# Antibody substitutions against a Klebsiella pneumoniae LysR family transcriptional regulator

The target is a LysR family transcriptional regulator from Klebsiella pneumoniae, possibly a single domain of it.

Target sequence: MQMNLFENIKIFIEIVDAGSFAQAAENLQIHRPAVTKALQQLEQESGVRLLQRTTRRLYLTPEGEEFLSSQQTVALPGRRTAGVVRAGPADPRSAAR

Starting antibody Fv, numbered sequentially along each chain: VH: EVKLEESGGGLVQPGGSMKLSCVASGFTFSAAIMNWVRQSPEKGLDWVAEIQLDLDELVTHYAESVKGRFTISRDDSKNSVYLQMNNLRPEDTGIYYCTPEINKRMYWGQGTLVTVSA VL: DVVMTQTPLSLPVSLGDQASISCRSSQSVPSSNGIIYLHWFLQKPGQSPKLLIYKGSKLDSGVPERFSGSGSGTDFTLKISRVEAEDLGVYFCSQDSPYSTTFGGGTKLEIK

The two are predicted to dock like this:
């Protein structure tokens, strides 16, 4: 149940770069369920949807764009997000990330 | 190293049916988004359909111009993608390419010619 | 659907010239995480299209460094710094929207 937050963010970045769950799993050499689980855990913990899944291709939601931007700052040497992705959604839990 | 062989094209009358096939190799087939794209002098390049395996479900999308007439399918055990074309019209005439997308890179086969003419 | 308009339709050049091909979209081409969903292909005479540039500016494997892609939003450019005979053919741009993939009408690069 405990997942490394850093590892989940790394997997999420690969999903975006590869453009599909299946290709991200292939590129990272992990099983597809692990890729799906990583995204689900990030969305559950942040309280927001990070990817638009109803379109034919993967696109970031506005919240996903903000999340990834702040995490790229942390993921680079000498940077910190300390941060929380803040979204203005209808769901009160979105502020918890 | 990506290899694609389209087949099944030919001459067909309006209202007829035809099934195209594409055999692929040189990449992990189940991880790719498989597409059909057609090319004609009149319309240029025209995306037709896609199929991918998303969360263990087959997901398909179609260009509006072919919805209800064309069906894309895949058989991963044979590294193959298919396009069943029904109720063909003269404007469906063109070279049909099998075009896998791998890491947002789109590859093209040599194509198979479909001619719809009375 | 997003309409992709390429200019010029025909671009006559001498070998060694710089060439510049424009692709303009009717709507902003989507991006995510700085990745632009715009691609360039070359179709040489008698051949199928082949990928040159993906994600807006990244060269496909084996594509010479004389090719470059740039632009964002609705305006995109492919440049060839010194045209060689192997570069002749028809260049296409394409974009991926959430609902469809659309292609430009093509630009024929040909000898003067």
């Amino acid at each position: 149940m405990q997942m490394n937050l850093f590892e989940n963010i790394k997997i999420f970045i690969e999903i975006v770069d590869a453009g599909s769950f299946a290709q991200a799993a292939e590129n990272l050499q992990i099983h597809r369920p692990a890729v799906t689980k990583a995204l689900q855990q990030l969305e559950q913990e942040s309280g927001v949807r990070l990817l638009q899944r109803t379109t034919r291709r993967l696109y970031l939601t506005p919240e996903g764009e903000e999340f990834l931007s702040s995490q790229q700052t942390v993921a680079l040497p000498g940077r910190r997000t300390a941060g929380v992705v803040r979204a203005g959604p209808a769901d009160p839990r979105s502020a918890a990330r | 190293e990506v290899k694609l062989e389209e087949s099944g094209g030919g001459l067909v009358q309006p209202g007829g049916s035809m099934k195209l096939s594409c055999v692929a190799s040189g990449f992990t087939f189940s991880a790719a988004i498989m597409n059909w794209v057609r090319q004609s002098p009149e319309k240029g390049l025209d995306w037709v359909a896609e199929i991918q395996l998303d969360l263990d479900e087959l997901v398909t999308h179609y260009a509006e111009s072919v919805k209800g007439r064309f069906t894309i399918s895949r058989d991963d055990s044979k590294n193959s993608v298919y396009l069943q074309m029904n109720n063909l019209r003269p404007e469906d005439t063109g070279i049909y390419y099998c075009t896998p997308e791998i890491n947002k890179r789109m590859y093209w086969g040599q194509g198979t010619l479909v001619t719809v003419s009375a | 659907d997003v309409v992709m308009t390429q200019t010029p339709l025909s671009l006559p050049v001498s070998l060694g010239d710089q060439a510049s091909i424009s692709c303009r979209s009717s709507q902003s081409v989507p991006s995510s995480n700085g990745i632009i969903y715009l691609h360039w292909f070359l179709q040489k005479p008698g051949q199928s299209p082949k990928l040159l540039i993906y994600k807006g500016s990244k060269l496909d494997s084996g594509v010479p460094e004389r090719f470059s892609g740039s632009g964002s939003g609705t305006d995109f450019t492919l440049k060839i710094s010194r045209v060689e005979a192997e570069d002749l053919g028809v260049y296409f741009c394409s974009q991926d929207s959430p609902y469809s993939t659309t292609f430009g009408g093509g630009t024929k690069l040909e000898i003067k």

All structures here are computer models, and all effects on binding are predicted from them rather than measured.

## The light-chain loops and CDR-H2

The first variant makes light S100T, at a CDR-L3 serine whose backbone hydrogen-bonds to target R56. No effect on affinity is expected. Threonine keeps the bond, which needs no particular side chain. The starting sequence remains the working design, changing only when a variant improves on it.

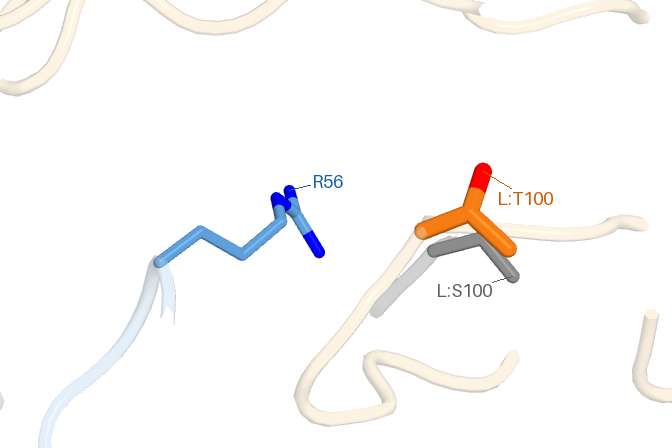
Light S100T near target R56, with the old side chain gray, the new one orange and target residues blue. These views use one predicted model apiece and draw its polar contacts as dashes; the description keeps to bonds found in a majority of the models.

Heavy L55D replaces a CDR-H2 leucine resting against target T36. This variant matches the working design in predicted binding. Aspartate only grazes T36, suggesting that the leucine contact contributes little.

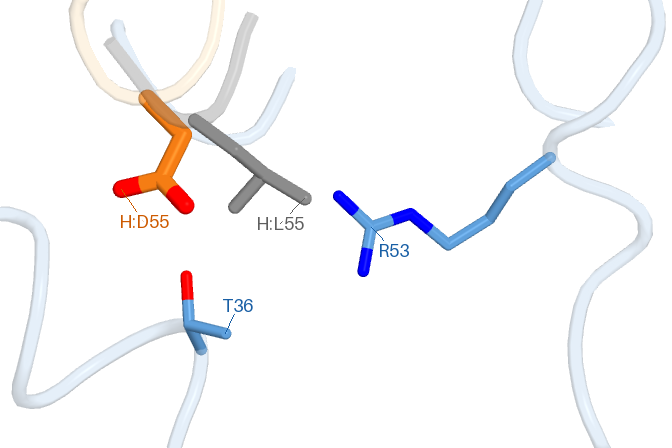
Heavy L55D with target T36 and R53.

Heavy L55F revisits that leucine, alongside light N33W in CDR-L1, where asparagine touches target L68 and bonds through its backbone to target E65. Against the working design, predicted binding is equivalent. Phenylalanine reaches target F21, T36 and R53, and tryptophan meets target V16 and L68. Losing the E65 bond and the contact between light S32 and target L60 may offset the added surface.

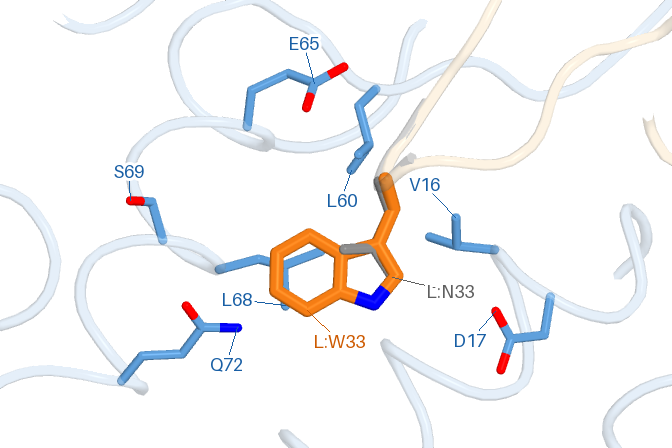
Light N33W with target V16, L60, E65 and L68.

Light S32F replaces a serine that touches target L60 and hydrogen-bonds to its backbone. The substitution is predicted to be neutral. Phenylalanine still touches L60 without the bond, and light N33 loses its bond to target E65. Light K55 gains a salt bridge to target D17, while heavy K104 approaches the similarly charged target R57, so gains and losses may cancel.

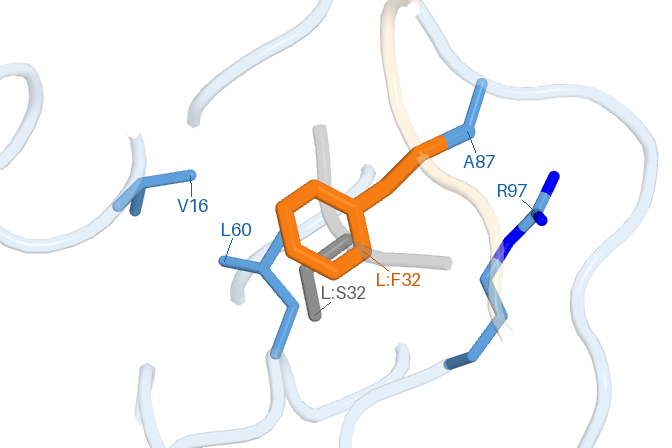
Light S32F with target V16 and L60, the old binder laid onto the new pose.

## The heavy-chain loops and CDR-L1

Heavy N35Q and heavy L53V alter an asparagine that grazes target R57 and a leucine that grazes target A22 and R32. For this variant, predicted affinity improves, and both substitutions enter the working design. Glutamine, one methylene longer, hydrogen-bonds to R57, while valine stays marginal. The extra reach is a plausible cause, although neither change is tested alone.

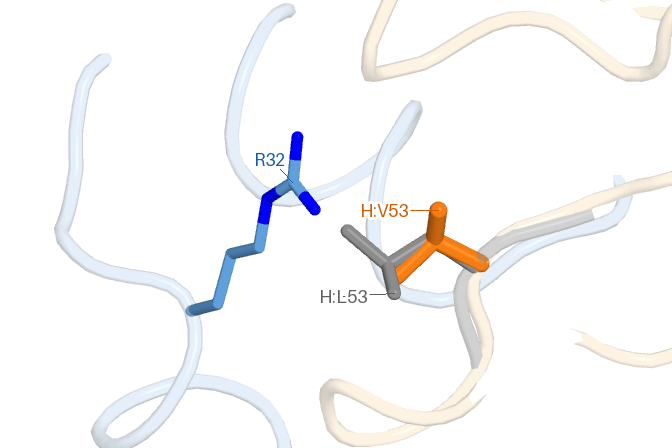
Heavy L53V beside target R32.

Next come heavy K104M, at a CDR-H3 lysine lying against target A18 and G19, and light N33Y, at the asparagine beside target E65 and L68. Carrying both, the binder is expected to attach more firmly, and both are kept. The pose shifts, with methionine against G19 and tyrosine against target L60, L68 and V85. Removing a charge beside small nonpolar residues may help, as may covering a hydrophobic patch. The earlier tryptophan pairing brought no predicted gain, so an aromatic ring is no guarantee.

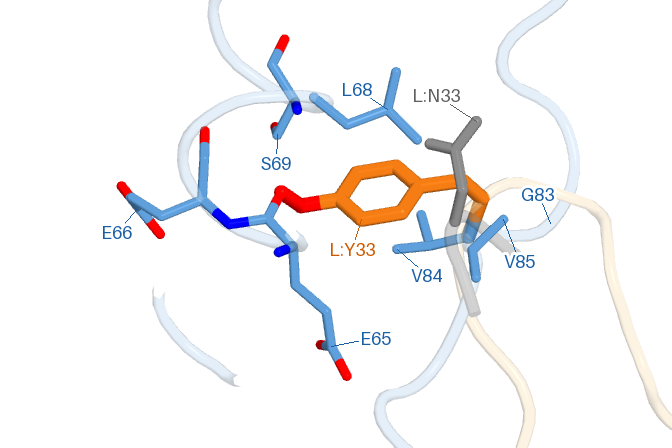
Light N33Y with target E65, L68, S69 and V85, the old binder laid onto the new pose.

Heavy I102G removes a side chain that brushes target Q23, while light P30L replaces a proline resting on target Y59. The predicted effect on affinity is severely detrimental, and the pair is dropped. The complex cannot be modelled with confidence, leaving no contacts to interpret. Introducing glycine and removing proline both free the backbone, so either could unsettle a binding loop.

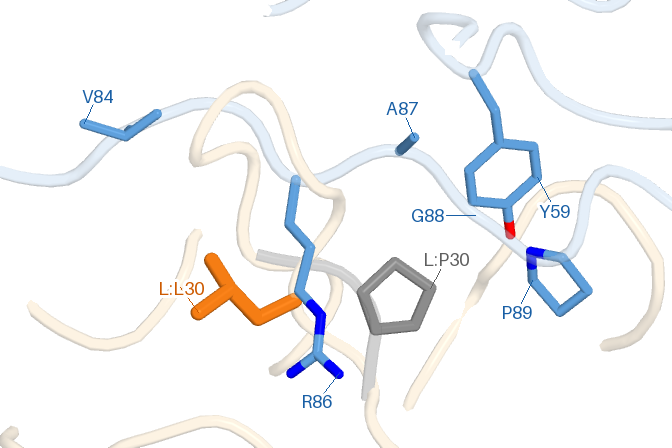
Light P30L with target Y59 and V84, the variant laid onto the earlier design's pose.

Heavy A31M enlarges an alanine nestled against target A22, Q23 and E26, and heavy E101Y replaces a glutamate salt-bridged to target R57. This variant underperforms the working design in predicted binding and is set aside. In a shifted pose, methionine stays by the same residues and tyrosine lies against R57 without the salt bridge. New salt bridges form elsewhere, but heavy S30 loses its backbone bond to target R32 and heavy I33 leaves R57. Crowding around heavy position 31 is one possible cause, though the pairing prevents a firm assignment.

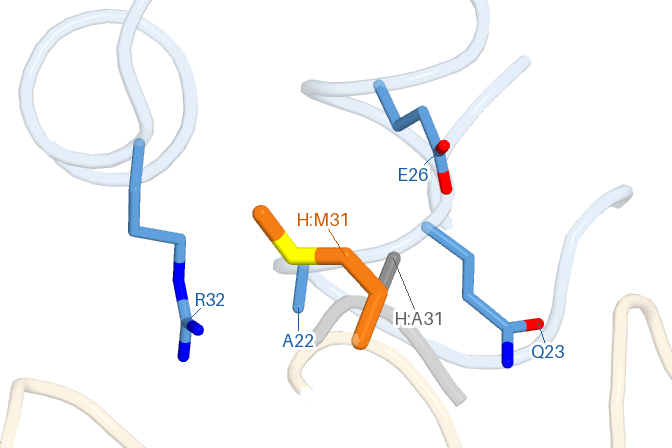
Heavy A31M with target A22, Q23, E26 and R32.

## The CDR-H1 and CDR-L1 edges

Light S28N changes a serine with no stable target contact. Compared with the working design, predicted binding is equivalent. Asparagine also makes no lasting contact, which probably explains the indifference despite added contacts elsewhere.

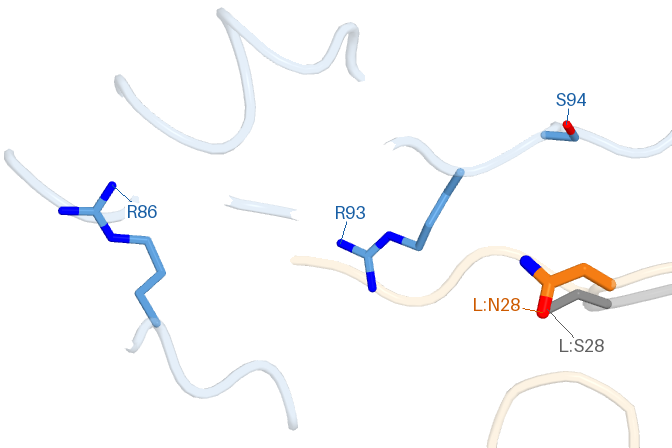
Light S28N with target R86, R93 and S94.

Heavy S30E and heavy N103F replace two hydrogen-bonding residues: the serine bonds to target R32, and the asparagine bonds to target N27 while touching Q23. Applied together, they are predicted to be detrimental and are not kept. The pose shifts, and glutamate only skims R32 despite its opposite charge. Phenylalanine contacts target A18, Q23 and N27 but cannot replace the amide's bond. This polar surface seems to prefer well-placed hydrogen bonds to added bulk or charge.

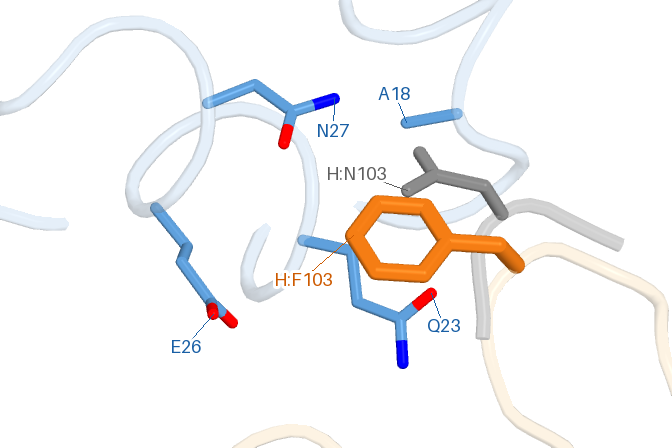
Heavy N103F with target A18, Q23, E26 and N27.

Heavy A32I enlarges an alanine that grazes target Q23, and light S31R replaces a serine with no lasting contact. For this variant, predicted affinity declines, so the working design stands. Isoleucine still only grazes Q23, and arginine merely brushes target E65. Heavy A31 loses contact with Q23 and heavy I33 with target R57, hinting that the branched side chain between them disturbs CDR-H1, though the arginine may also contribute.

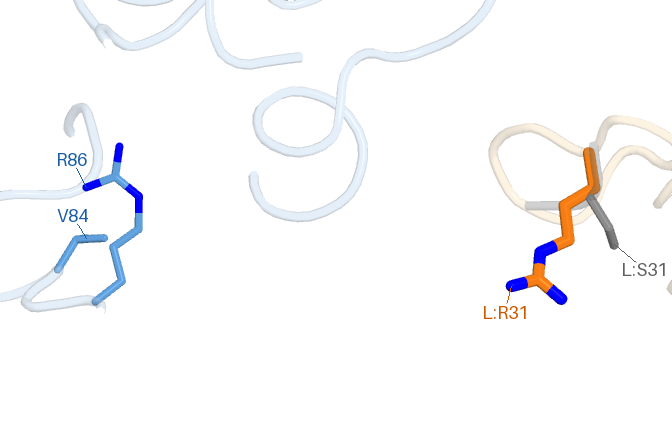
Light S31R with target V84 and R86.

## Around the target's R56 to L60 segment

Light S97Y changes a CDR-L3 serine whose backbone bonds to target R56. Carrying it, the binder is expected to attach with equal firmness. In a shifted pose, tyrosine lies against target T55 and Y59, while light P98 loses those same contacts. The ring appears to take over its neighbor's role without adding to it.

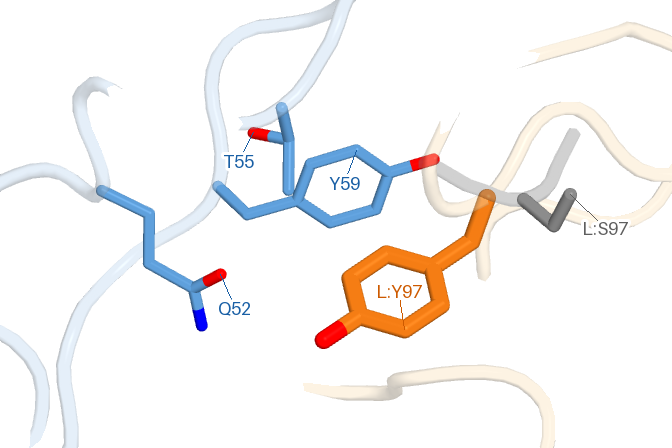
Light S97Y with target Q52, T55 and Y59.

Light S32H replaces a serine that now hydrogen-bonds to target E65, and light I35W replaces an isoleucine touching target V16. No effect on affinity is expected. The pose shifts, and histidine trades E65 for contact with target Y59 and a bond to the target L60 backbone. Tryptophan still contacts only V16, so its bulk seems to add little.

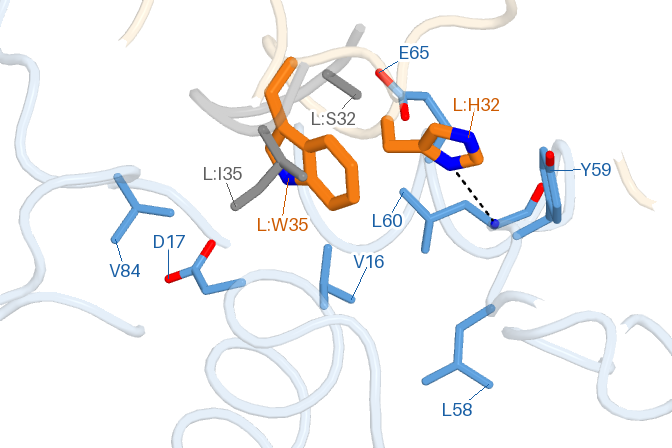
Light S32H and I35W with target V16, Y59, L60 and E65.

Heavy A32S, at the alanine grazing target Q23, is paired with light S32F, at the serine bonded to target E65. This variant matches the working design in predicted binding. The small heavy-chain serine remains marginal. Phenylalanine meets target V16, Y59 and L60, apparently an even exchange for the hydrogen bond.

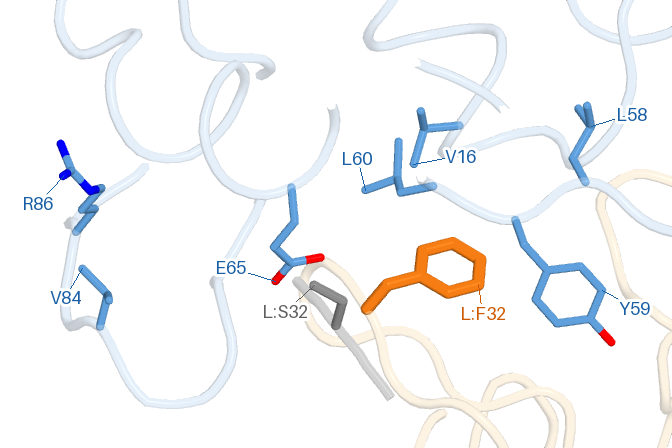
Light S32F with target V16, Y59, L60 and E65.

Heavy D56T changes an aspartate that skims target R32, and light S100R revisits the serine whose backbone bonds to target R56. Against the working design, predicted binding is equivalent. The pose shifts and threonine has no stable contact, but arginine preserves the backbone bond, again suggesting that the side chain at light position 100 matters little.

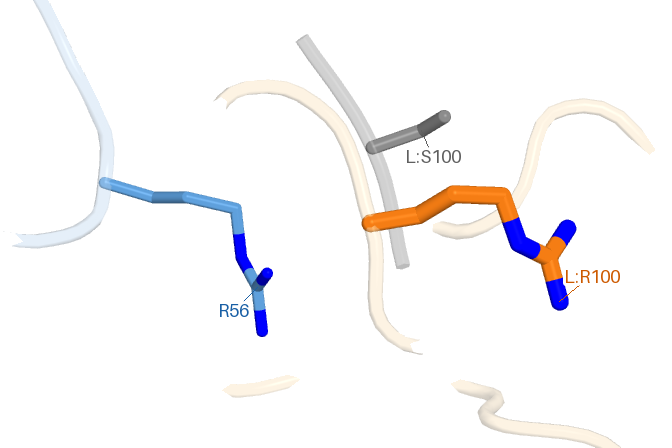
Light S100R near target R56.

Light I35L alters the isoleucine against target V16. Applied alone, it is predicted to be beneficial, and it joins the working design. Leucine touches both V16 and target Y59. As the pose shifts, heavy M104 gains contact with target A18, and light Y37 and D96 with target R57, although heavy I33 leaves R57. Leucine and isoleucine are isomers, so the gain probably comes from shape.

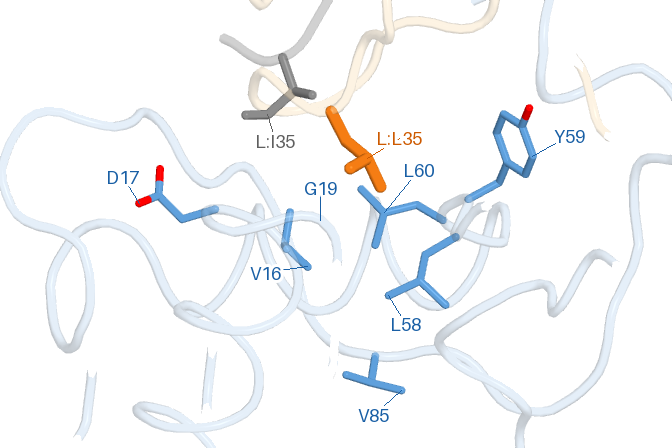
Light I35L with target V16, L58, Y59 and L60.

Heavy L55R replaces the leucine now touching target F21 and T36, and heavy E101R reverses the charge of the glutamate paired with target R57. For this variant, predicted affinity holds steady, and neither is kept. The arginine at heavy position 55 touches F21 near target R53, while the other lies against R57. The contacts do not explain why these like charges are tolerated, but the E101 salt bridge appears dispensable here.

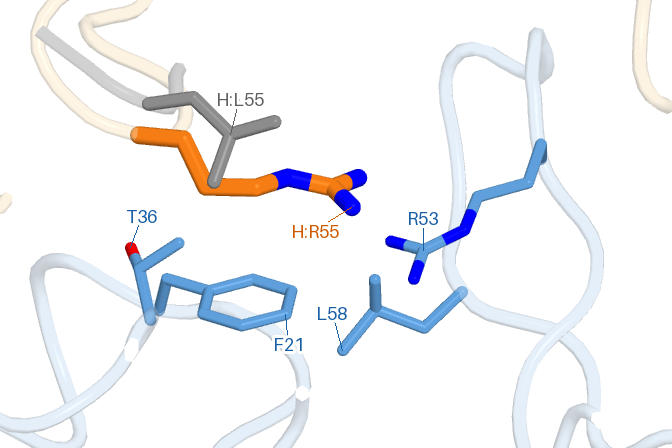
Heavy L55R with target F21, T36 and R53.

## What the target asks of a binder

The best design carries heavy N35Q, L53V and K104M with light N33Y and I35L. Its interface is modelled confidently, and its predicted binding is far better than that of the start.

Final sequence: VH: EVKLEESGGGLVQPGGSMKLSCVASGFTFSAAIMQWVRQSPEKGLDWVAEIQVDLDELVTHYAESVKGRFTISRDDSKNSVYLQMNNLRPEDTGIYYCTPEINMRMYWGQGTLVTVSA VL: DVVMTQTPLSLPVSLGDQASISCRSSQSVPSSYGLIYLHWFLQKPGQSPKLLIYKGSKLDSGVPERFSGSGSGTDFTLKISRVEAEDLGVYFCSQDSPYSTTFGGGTKLEIK

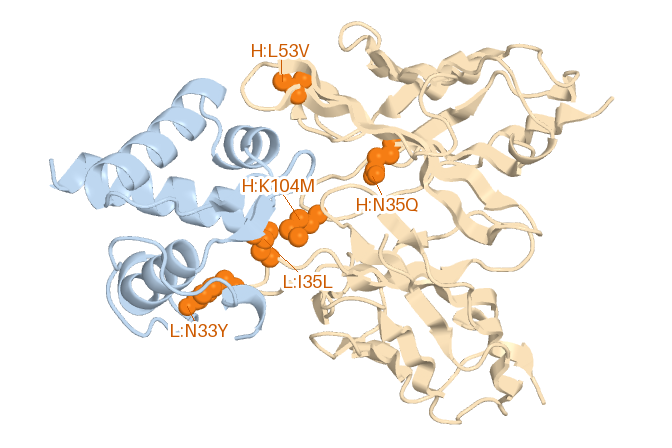
The final complex, with the target pale blue, the binder pale orange and side chains that differ from the start as orange spheres.

The predictions favor acidic and hydrogen-bonding partners around target R56 and R57, supplied by heavy E50, Q52 and E101 and light D96 and T101, though E101 appears replaceable. Backbone bonds from CDR-L3 also hold R56, while light Y37 lies along target R57 to Y59.

Beside this polar center, they favor well-fitted hydrophobic side chains: leucine at light 35 against target V16 and Y59, tyrosine at light 33 against target L60 and L68, and methionine at heavy 104 over target A18 and G19. Only the leucine's predicted benefit is isolated. Heavy Q35 and V53 are favored as a pair.

Along target A22 to R32, the predictions favor small residues at heavy 31 and 32 and hydrogen bonding from heavy T28, S30 and N103. Paired variants argue against crowding this surface, and most strongly against combining glycine at heavy 102 with loss of the proline at light 30. Heavy 55 and light 28, 32 and 100 accept the alternatives tried with no predicted gain.